The surface this binder covers is a run of helices and connecting loops, where glycines and a few hydrophobic side chains lie among many lysines. It belongs to a bacterial Asn/Gln amidotransferase domain-containing protein, and the sequence here may be just one domain of it.

Target sequence: MVVIKRLVKQRQDSIEQFTAGGRADLAQAEEAEMAILKTYLPAEMPTDQIKAIALAKKTELGINDRAKIGILVGAVMKETKGQTDGKIVKEIVESLF

The starting design is a 67-residue minibinder with no reliably predicted position on the target.

Starting sequence: SLDDYDYDNLIEFAEDGDKERLVSLIEYLESNGLPPEEAKRIKKIFDKDEDKGRKEFIKLLRRLKNQ

Backbone model:
């Protein structure tokens, strides 16, 4: 459900802000709320599977130049839709260059 | 075609992106139905001002999400 994923992302952003501001107590409260929301989402795709998809797409599209990384990111996001965090996709794809 | 979730991920990726990343995302969107005139417009803005180009691109992504 798109609404639940949006709420999870909002909680995650808050955790980062509170952690950066030295408010671990508030970050922990947000983590608890986020954990409840995550129970309504499908299981996330394993990192190894995302990396396999990214590598296959890199080969399929002939992308060897870091300047083309956005094309690869977009293709991987499309294939992993609903099953992963965009930050994870970004990190994995960047690691291939 | 891209849905709301895809656009949310692209917006997040674009917020932290440099010019190189954002230009290649524009090229990806052209492959997925973005009109060439929109792509040219955003790229032209990037050539003059990277921060303005980023803001205009994120604006475009939000507009596409809401269609």
């Amino acid at each position: 459900m798109v609404v639940i994923k949006r709420l999870v992302k909002q909680r995650q952003d808050s955790i980062e802000q509170f952690t950066a501001g030295g408010r671990a107590d508030l970050a922990q409260a947000e983590e608890a709320e986020m954990a409840i929301l995550k129970t309504y989402l499908p299981a996330e795709m394993p990192t190894d599977q995302i990396k396999a998809i990214a590598l296959a797409k890199k080969t399929e599209l002939g992308i060897n130049d870091r300047a083309k990384i956005g094309i690869l990111v977009g293709a991987v996001m499309k294939e992993t839709k609903g099953q992963t965090d965009g930050k994870i996709v970004k990190e994995i794809v960047e690691s291939l260059f | 075609s891209l849905d709301d979730y895809d656009y949310d991920n692209l917006i997040e990726f674009a917020e932290d992106g440099d010019k190189e990343r954002l230009v290649s995302l524009i090229e990806y969107l052209e492959s997925n139905g973005l009109p060439p005139e929109e792509a040219k417009r955003i790229k032209k803005i990037f050539d003059k001002d990277e921060d303005k180009g980023r803001k205009e691109f994120i604006k475009l992504l939000r507009r596409l999400k809401n269609q």

Each variant makes a substitution in the baseline, the best design so far, and is compared with it. All structures and outcomes here are computed predictions, untested by experiment.

## Variant 1: N32E

Does N32E improve or worsen binding to the target?

Prediction: It improves it. With glutamate at this position in its second helix, the binder takes up a defined pose, and E32 lies against target K78 in a salt bridge. Pairing an acid with this lysine plausibly helps locate the helix. N32E joins the baseline.

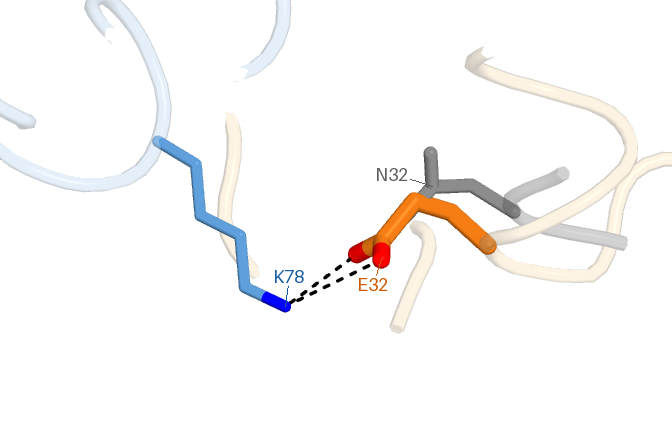
N32E beside target K78, with the old side chain gray, the new one orange and the target's residues blue. Here and below, any dashes link polar atoms that lie close in one sampled model; the text follows the consensus of the predictions, so the two can differ.

## Variant 2: L10F

Which way does affinity move with L10F?

Prediction: Downward. In the binder's first helix, L10 touches target M77, and phenylalanine reaches target G74 as well. New polar contacts form elsewhere, but binder D4 and Y5 let go of target K78, so the larger ring may cost more in rearrangement than it earns.

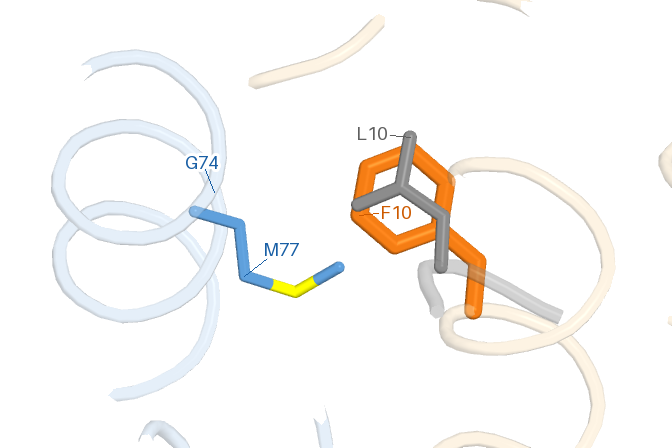
L10F with target G74 and M77.

## Variant 3: F13N

What does F13N do to complex formation?

Prediction: The complex is strongly disfavored. F13, in the first helix, rests against target G70, V73 and K90. With a small, polar asparagine there, the binder cannot be placed reliably, which suggests that the ring is a hydrophobic anchor.

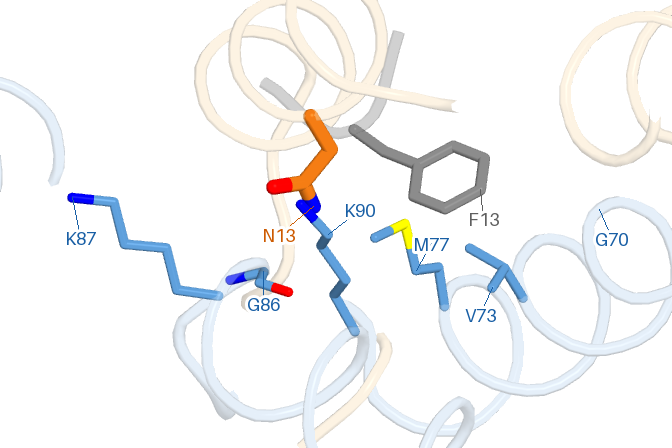
F13N overlaid on the earlier pose, near target G70, V73 and K90.

## Variant 4: E32A

Is binding better or worse with E32A?

Prediction: Worse. Alanine makes no lasting contact, and target K78 loses its salt bridges to both binder E32 and D4. This supports the idea that position 32 benefits from glutamate's reach and charge.

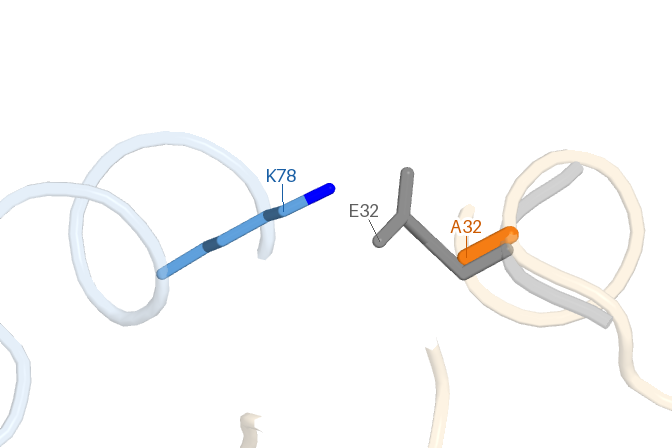
E32A with target K78.

## Variant 5: E12L

Where does E12L take the affinity?

Prediction: Down. E12, in the first helix, forms salt bridges with target K9 and K87, though it also sits near the like charge of target D85. Leucine finds no steady partner. The binder's opening loop gains contacts with target K81 and T84, while its D4 and Y5 leave target K78. The lost bridges or the altered loop could be responsible.

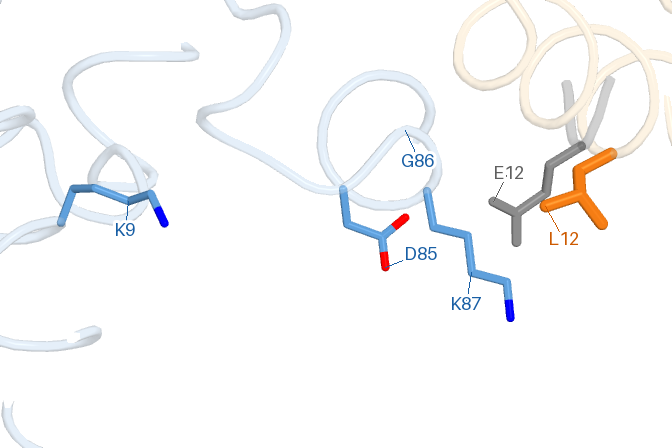
E12L with target K9, D85 and K87.

## Variant 6: Y5H

How does Y5H affect complex formation?

Prediction: It is heavily disfavored. Y5, in the binder's opening loop, leans on target K78, and with histidine no dependable pose remains. The smaller, more polar ring may be a poor partner for the hydrocarbon stem of the lysine.

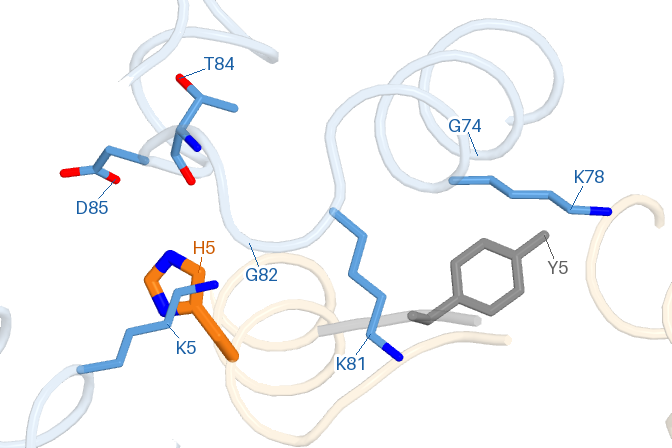
Y5H overlaid on the earlier pose, near target K78 and K81.

## Variant 7: R21D

Does R21D help or hurt binding?

Prediction: It helps. In the second helix, R21 pairs with target E94 but puts a positive charge beside target R66. Aspartate bridges to R66 instead and keeps the contact with target I69. Elsewhere, binder D6 gains a hydrogen bond to the backbone of target G82, and some contacts lapse, including binder D16's salt bridge to target K90. Turning repulsion into attraction seems to outweigh the losses, and R21D is carried forward.

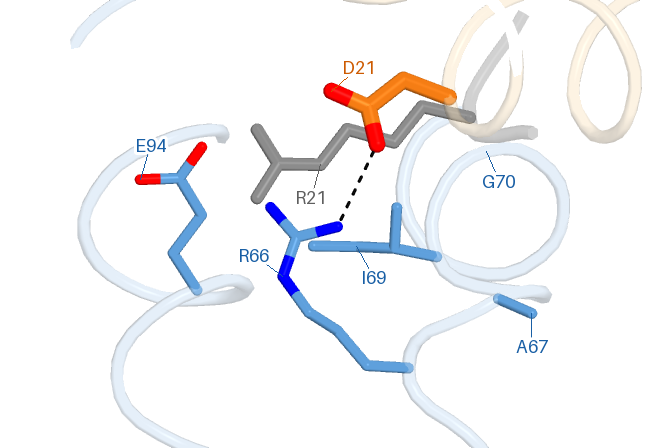
R21D with target R66, I69 and E94.

## Variant 8: D6M

In which direction does D6M move affinity?

Prediction: Sharply downward. Binder loop residue D6 touches target K81 and hydrogen-bonds to the backbone of target G82. Methionine settles on target M77 and K78 instead. The pose shifts, and binder D3 and D4 lose polar contacts, as though the greasy side chain pulls the loop out of place.

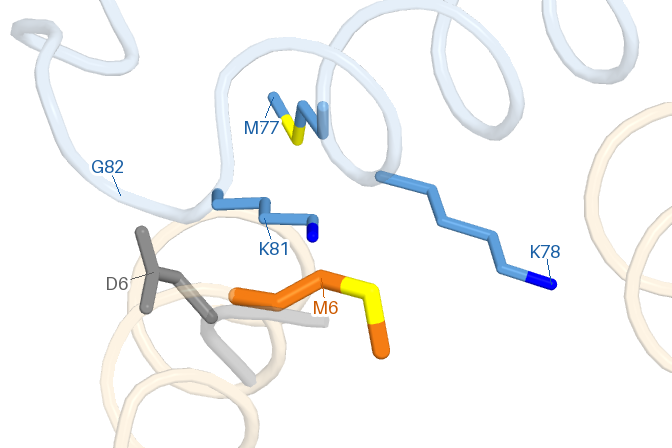
D6M with target M77, K78, K81 and G82.

## Variant 9: F13W

What is the effect of F13W on complex formation?

Prediction: It is disfavored. Tryptophan keeps the contacts with target V73 and K90 and adds I69 and G70. However, the binder's loop loses D4's salt bridge to target K78 and D6's hydrogen bond to target G82. A bigger ring may improve local packing at the expense of the fit elsewhere.

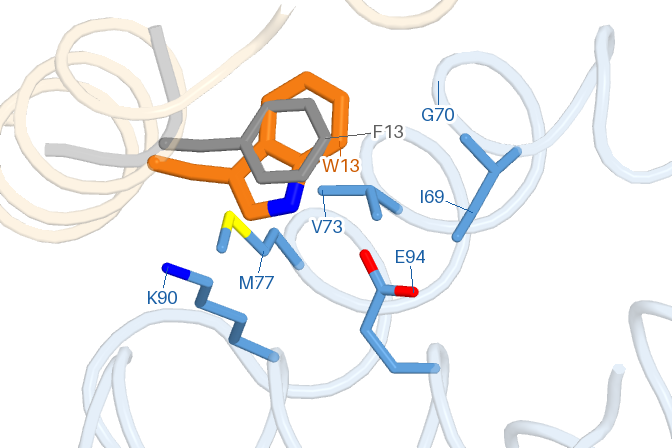
F13W with target I69, G70, V73 and K90.

## Variant 10: D16S

Does D16S strengthen or weaken binding?

Prediction: It weakens it. D16, in the first helix, only grazes target K90, whereas serine hydrogen-bonds to it, so the local contacts do not explain the result. Binder D4 does lose its bridge to target K78, and giving up negative charge near so many lysines may also matter.

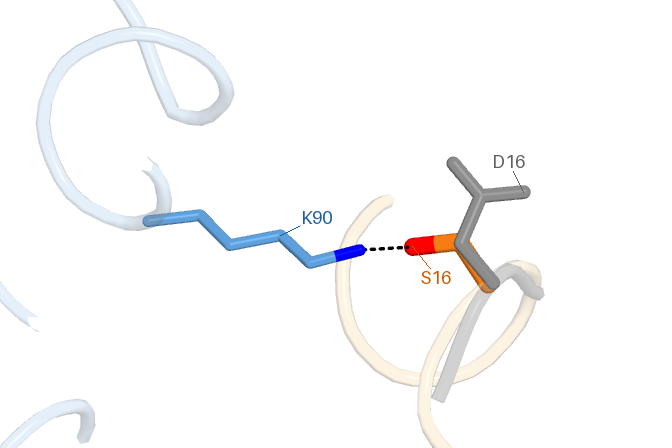
D16S with target K90.

## Variant 11: Y5L

Which way does Y5L shift affinity?

Prediction: Upward. Leucine lies against target K78 as tyrosine does, and its backbone adds a hydrogen bond to target K81. The binder's loop changes partners: D4 gives up target K78 and takes over D3's backbone bond to K81, while D6 reaches target M77. A compact hydrophobic side chain may let the loop sit more comfortably. Y5L enters the baseline.

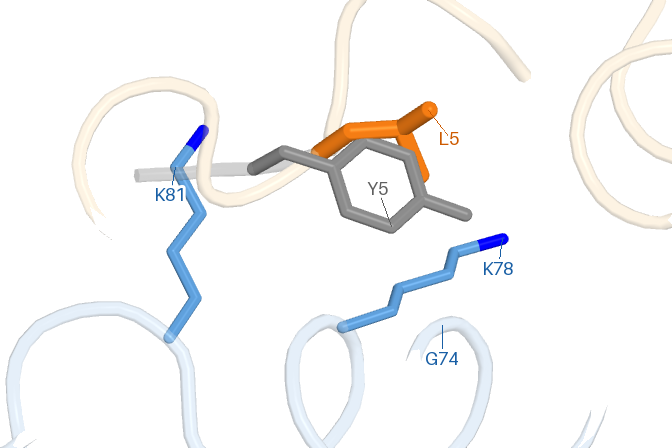
Y5L with target G74, K78 and K81.

## Variant 12: D6M

With L5 in place, what does D6M do to complex formation?

Prediction: It is disfavored again. Aspartate touches target M77 and K81, and methionine trades K81 for K78. Binder D4 and L5 both lose their backbone hydrogen bonds to target K81, which new packing elsewhere apparently cannot replace.

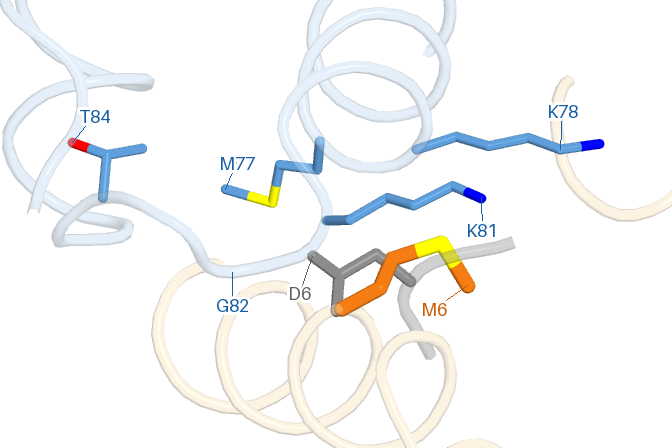
D6M with target M77, K78, K81 and T84.

## Variant 13: L10F

Does L10F improve or worsen binding on the current baseline?

Prediction: Neither; it looks neutral. Phenylalanine again adds target G74 to the M77 contact, while binder D4 loses its backbone bond to target K81. The changes may roughly cancel, and the baseline keeps leucine. A substitution's cost can evidently depend on the design around it.

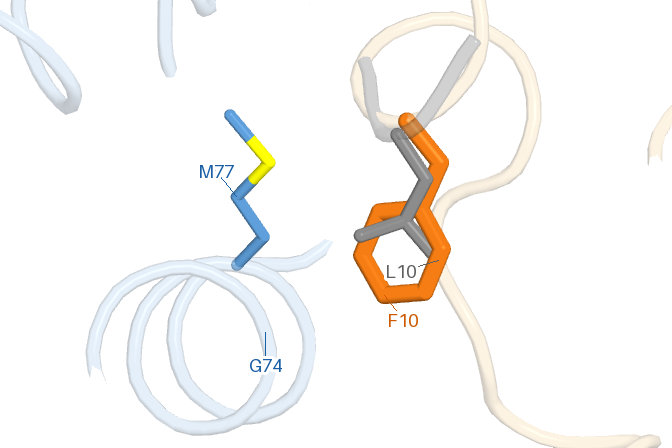
L10F beside target G74 and M77.

## Variant 14: L25Y

Where does affinity go with L25Y?

Prediction: Far down. L25, in the second helix, sits on target G70. Tyrosine does too, but binder D6 comes off target M77 and binder E20 off target A67. Glycine lets helices approach closely, so a bulky ring here may prop them apart.

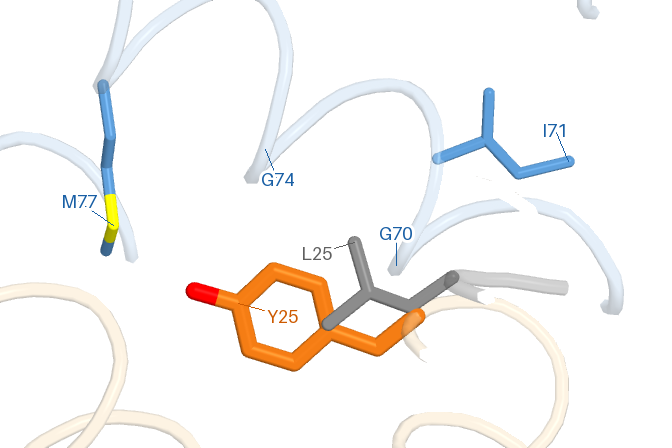
L25Y with target G70, I71, G74 and M77.

## Variant 15: L25A

How does complex formation respond to L25A?

Prediction: It is strongly disfavored. Alanine still touches target G70, and binder D4 loses its backbone bond to target K81, which hardly explains so large a drop. Leucine's volume may be needed to fill the interface or support the binder's own helices.

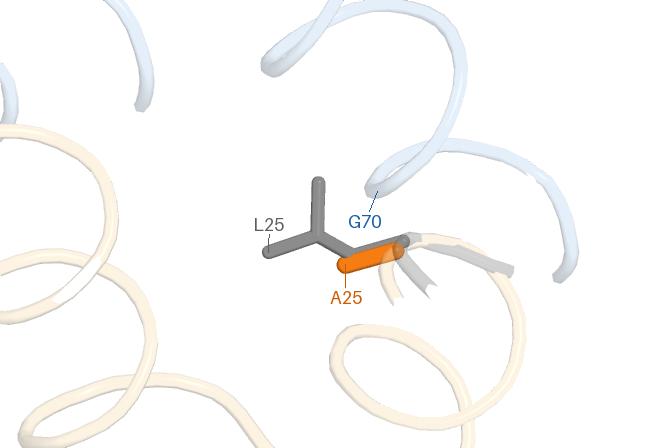
L25A at target G70, with the old binder overlaid on the new pose.

## Variant 16: D6V

Is D6V good or bad for binding?

Prediction: Binding worsens. Valine keeps the contacts with target M77 and K81 and adds K78, but binder L5 leaves K78, and the loop's backbone bonds to K81 disappear. As with methionine, extra hydrophobic contact seems to disturb the loop.

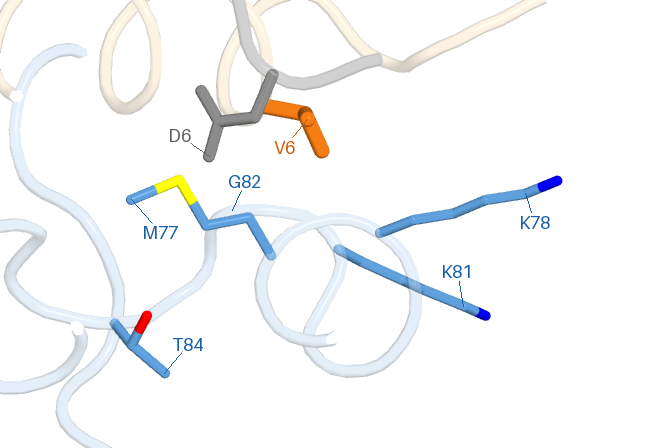
D6V with target M77, K78 and K81.

## Variant 17: E12N

Which way does E12N move affinity?

Prediction: Nowhere much; it stays about level. On this baseline, E12 touches target K87 without a salt bridge and remains near target D85. Asparagine has no stable contact, so relief from repulsion may offset the lost packing. The baseline keeps E12.

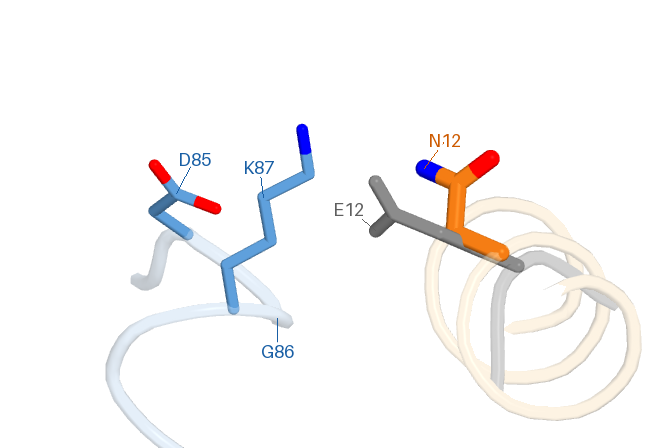
E12N with target D85, G86 and K87.

## Variant 18: Y28E

What does Y28E mean for complex formation?

Prediction: It is greatly disfavored. Y28, in the second helix, covers target I71, G74 and A75 and hydrogen-bonds to the G74 backbone. Glutamate leaves the binder without a credible pose, probably because this uncharged patch suits a broad ring and offers an acid no partner.

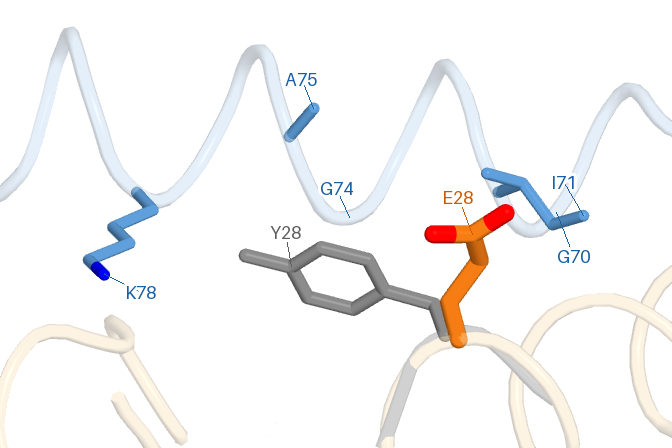
Y28E overlaid on the earlier pose, near target I71, G74 and A75.

## Variant 19: L25F

Does binding gain or lose from L25F?

Prediction: It loses a great deal. Phenylalanine extends from target G70 to G74, but binder D6, E20 and S24 lose their packing against target M77, A67 and G70, respectively. Since tyrosine fares similarly, the likely problem with both is the ring's bulk.

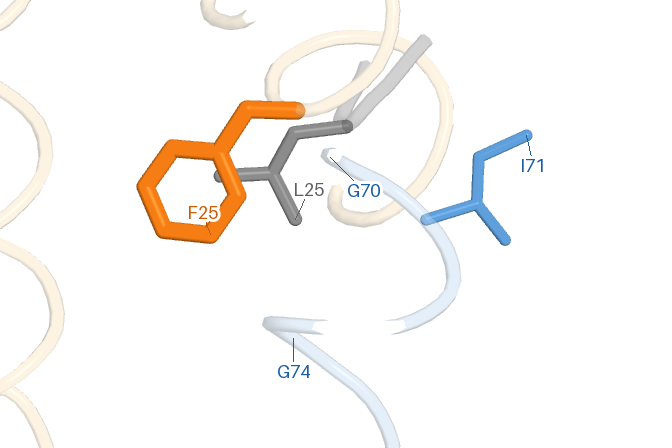
L25F with target G70, I71 and G74.

## What this target wants

The best design combines Y5L, R21D and N32E. It has a confidently modelled interface and is predicted to bind far better than the start.

Final sequence: SLDDLDYDNLIEFAEDGDKEDLVSLIEYLESEGLPPEEAKRIKKIFDKDEDKGRKEFIKLLRRLKNQ

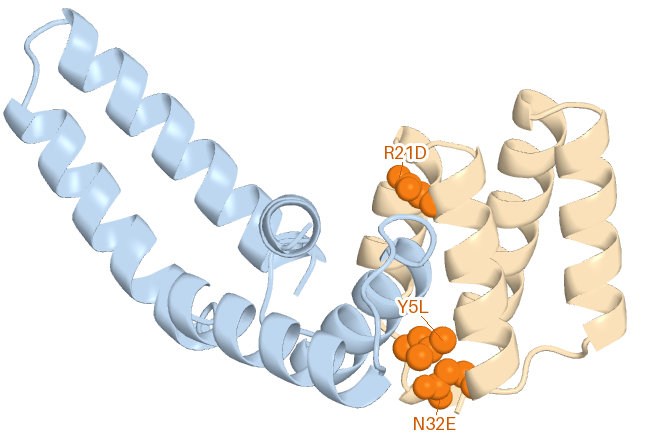
The final complex, with the target pale blue, the binder pale orange and the substituted side chains as orange spheres.

The predictions favor a closely fitted hydrophobic center: binder F13 on target V73 and K90, L25 on target G70, Y28 across target I71, G74 and A75, and L10 on target M77. Size matters here. Leucine beats both smaller and larger residues at 25, and extra bulk at 10 or 13 brings no benefit.

Around that center, they favor acids facing particular positive charges, with binder D21 at target R66 and E32 at target K78. In the binder's loop, they prefer leucine at 5 and aspartate at 6, with the backbone hydrogen-bonded to target K81.

The choices they disfavor are small polar or charged replacements for the rings at 13 and 28, histidine at 5, hydrophobic residues at 6 or 12, serine in place of D16, and a positive charge beside target R66.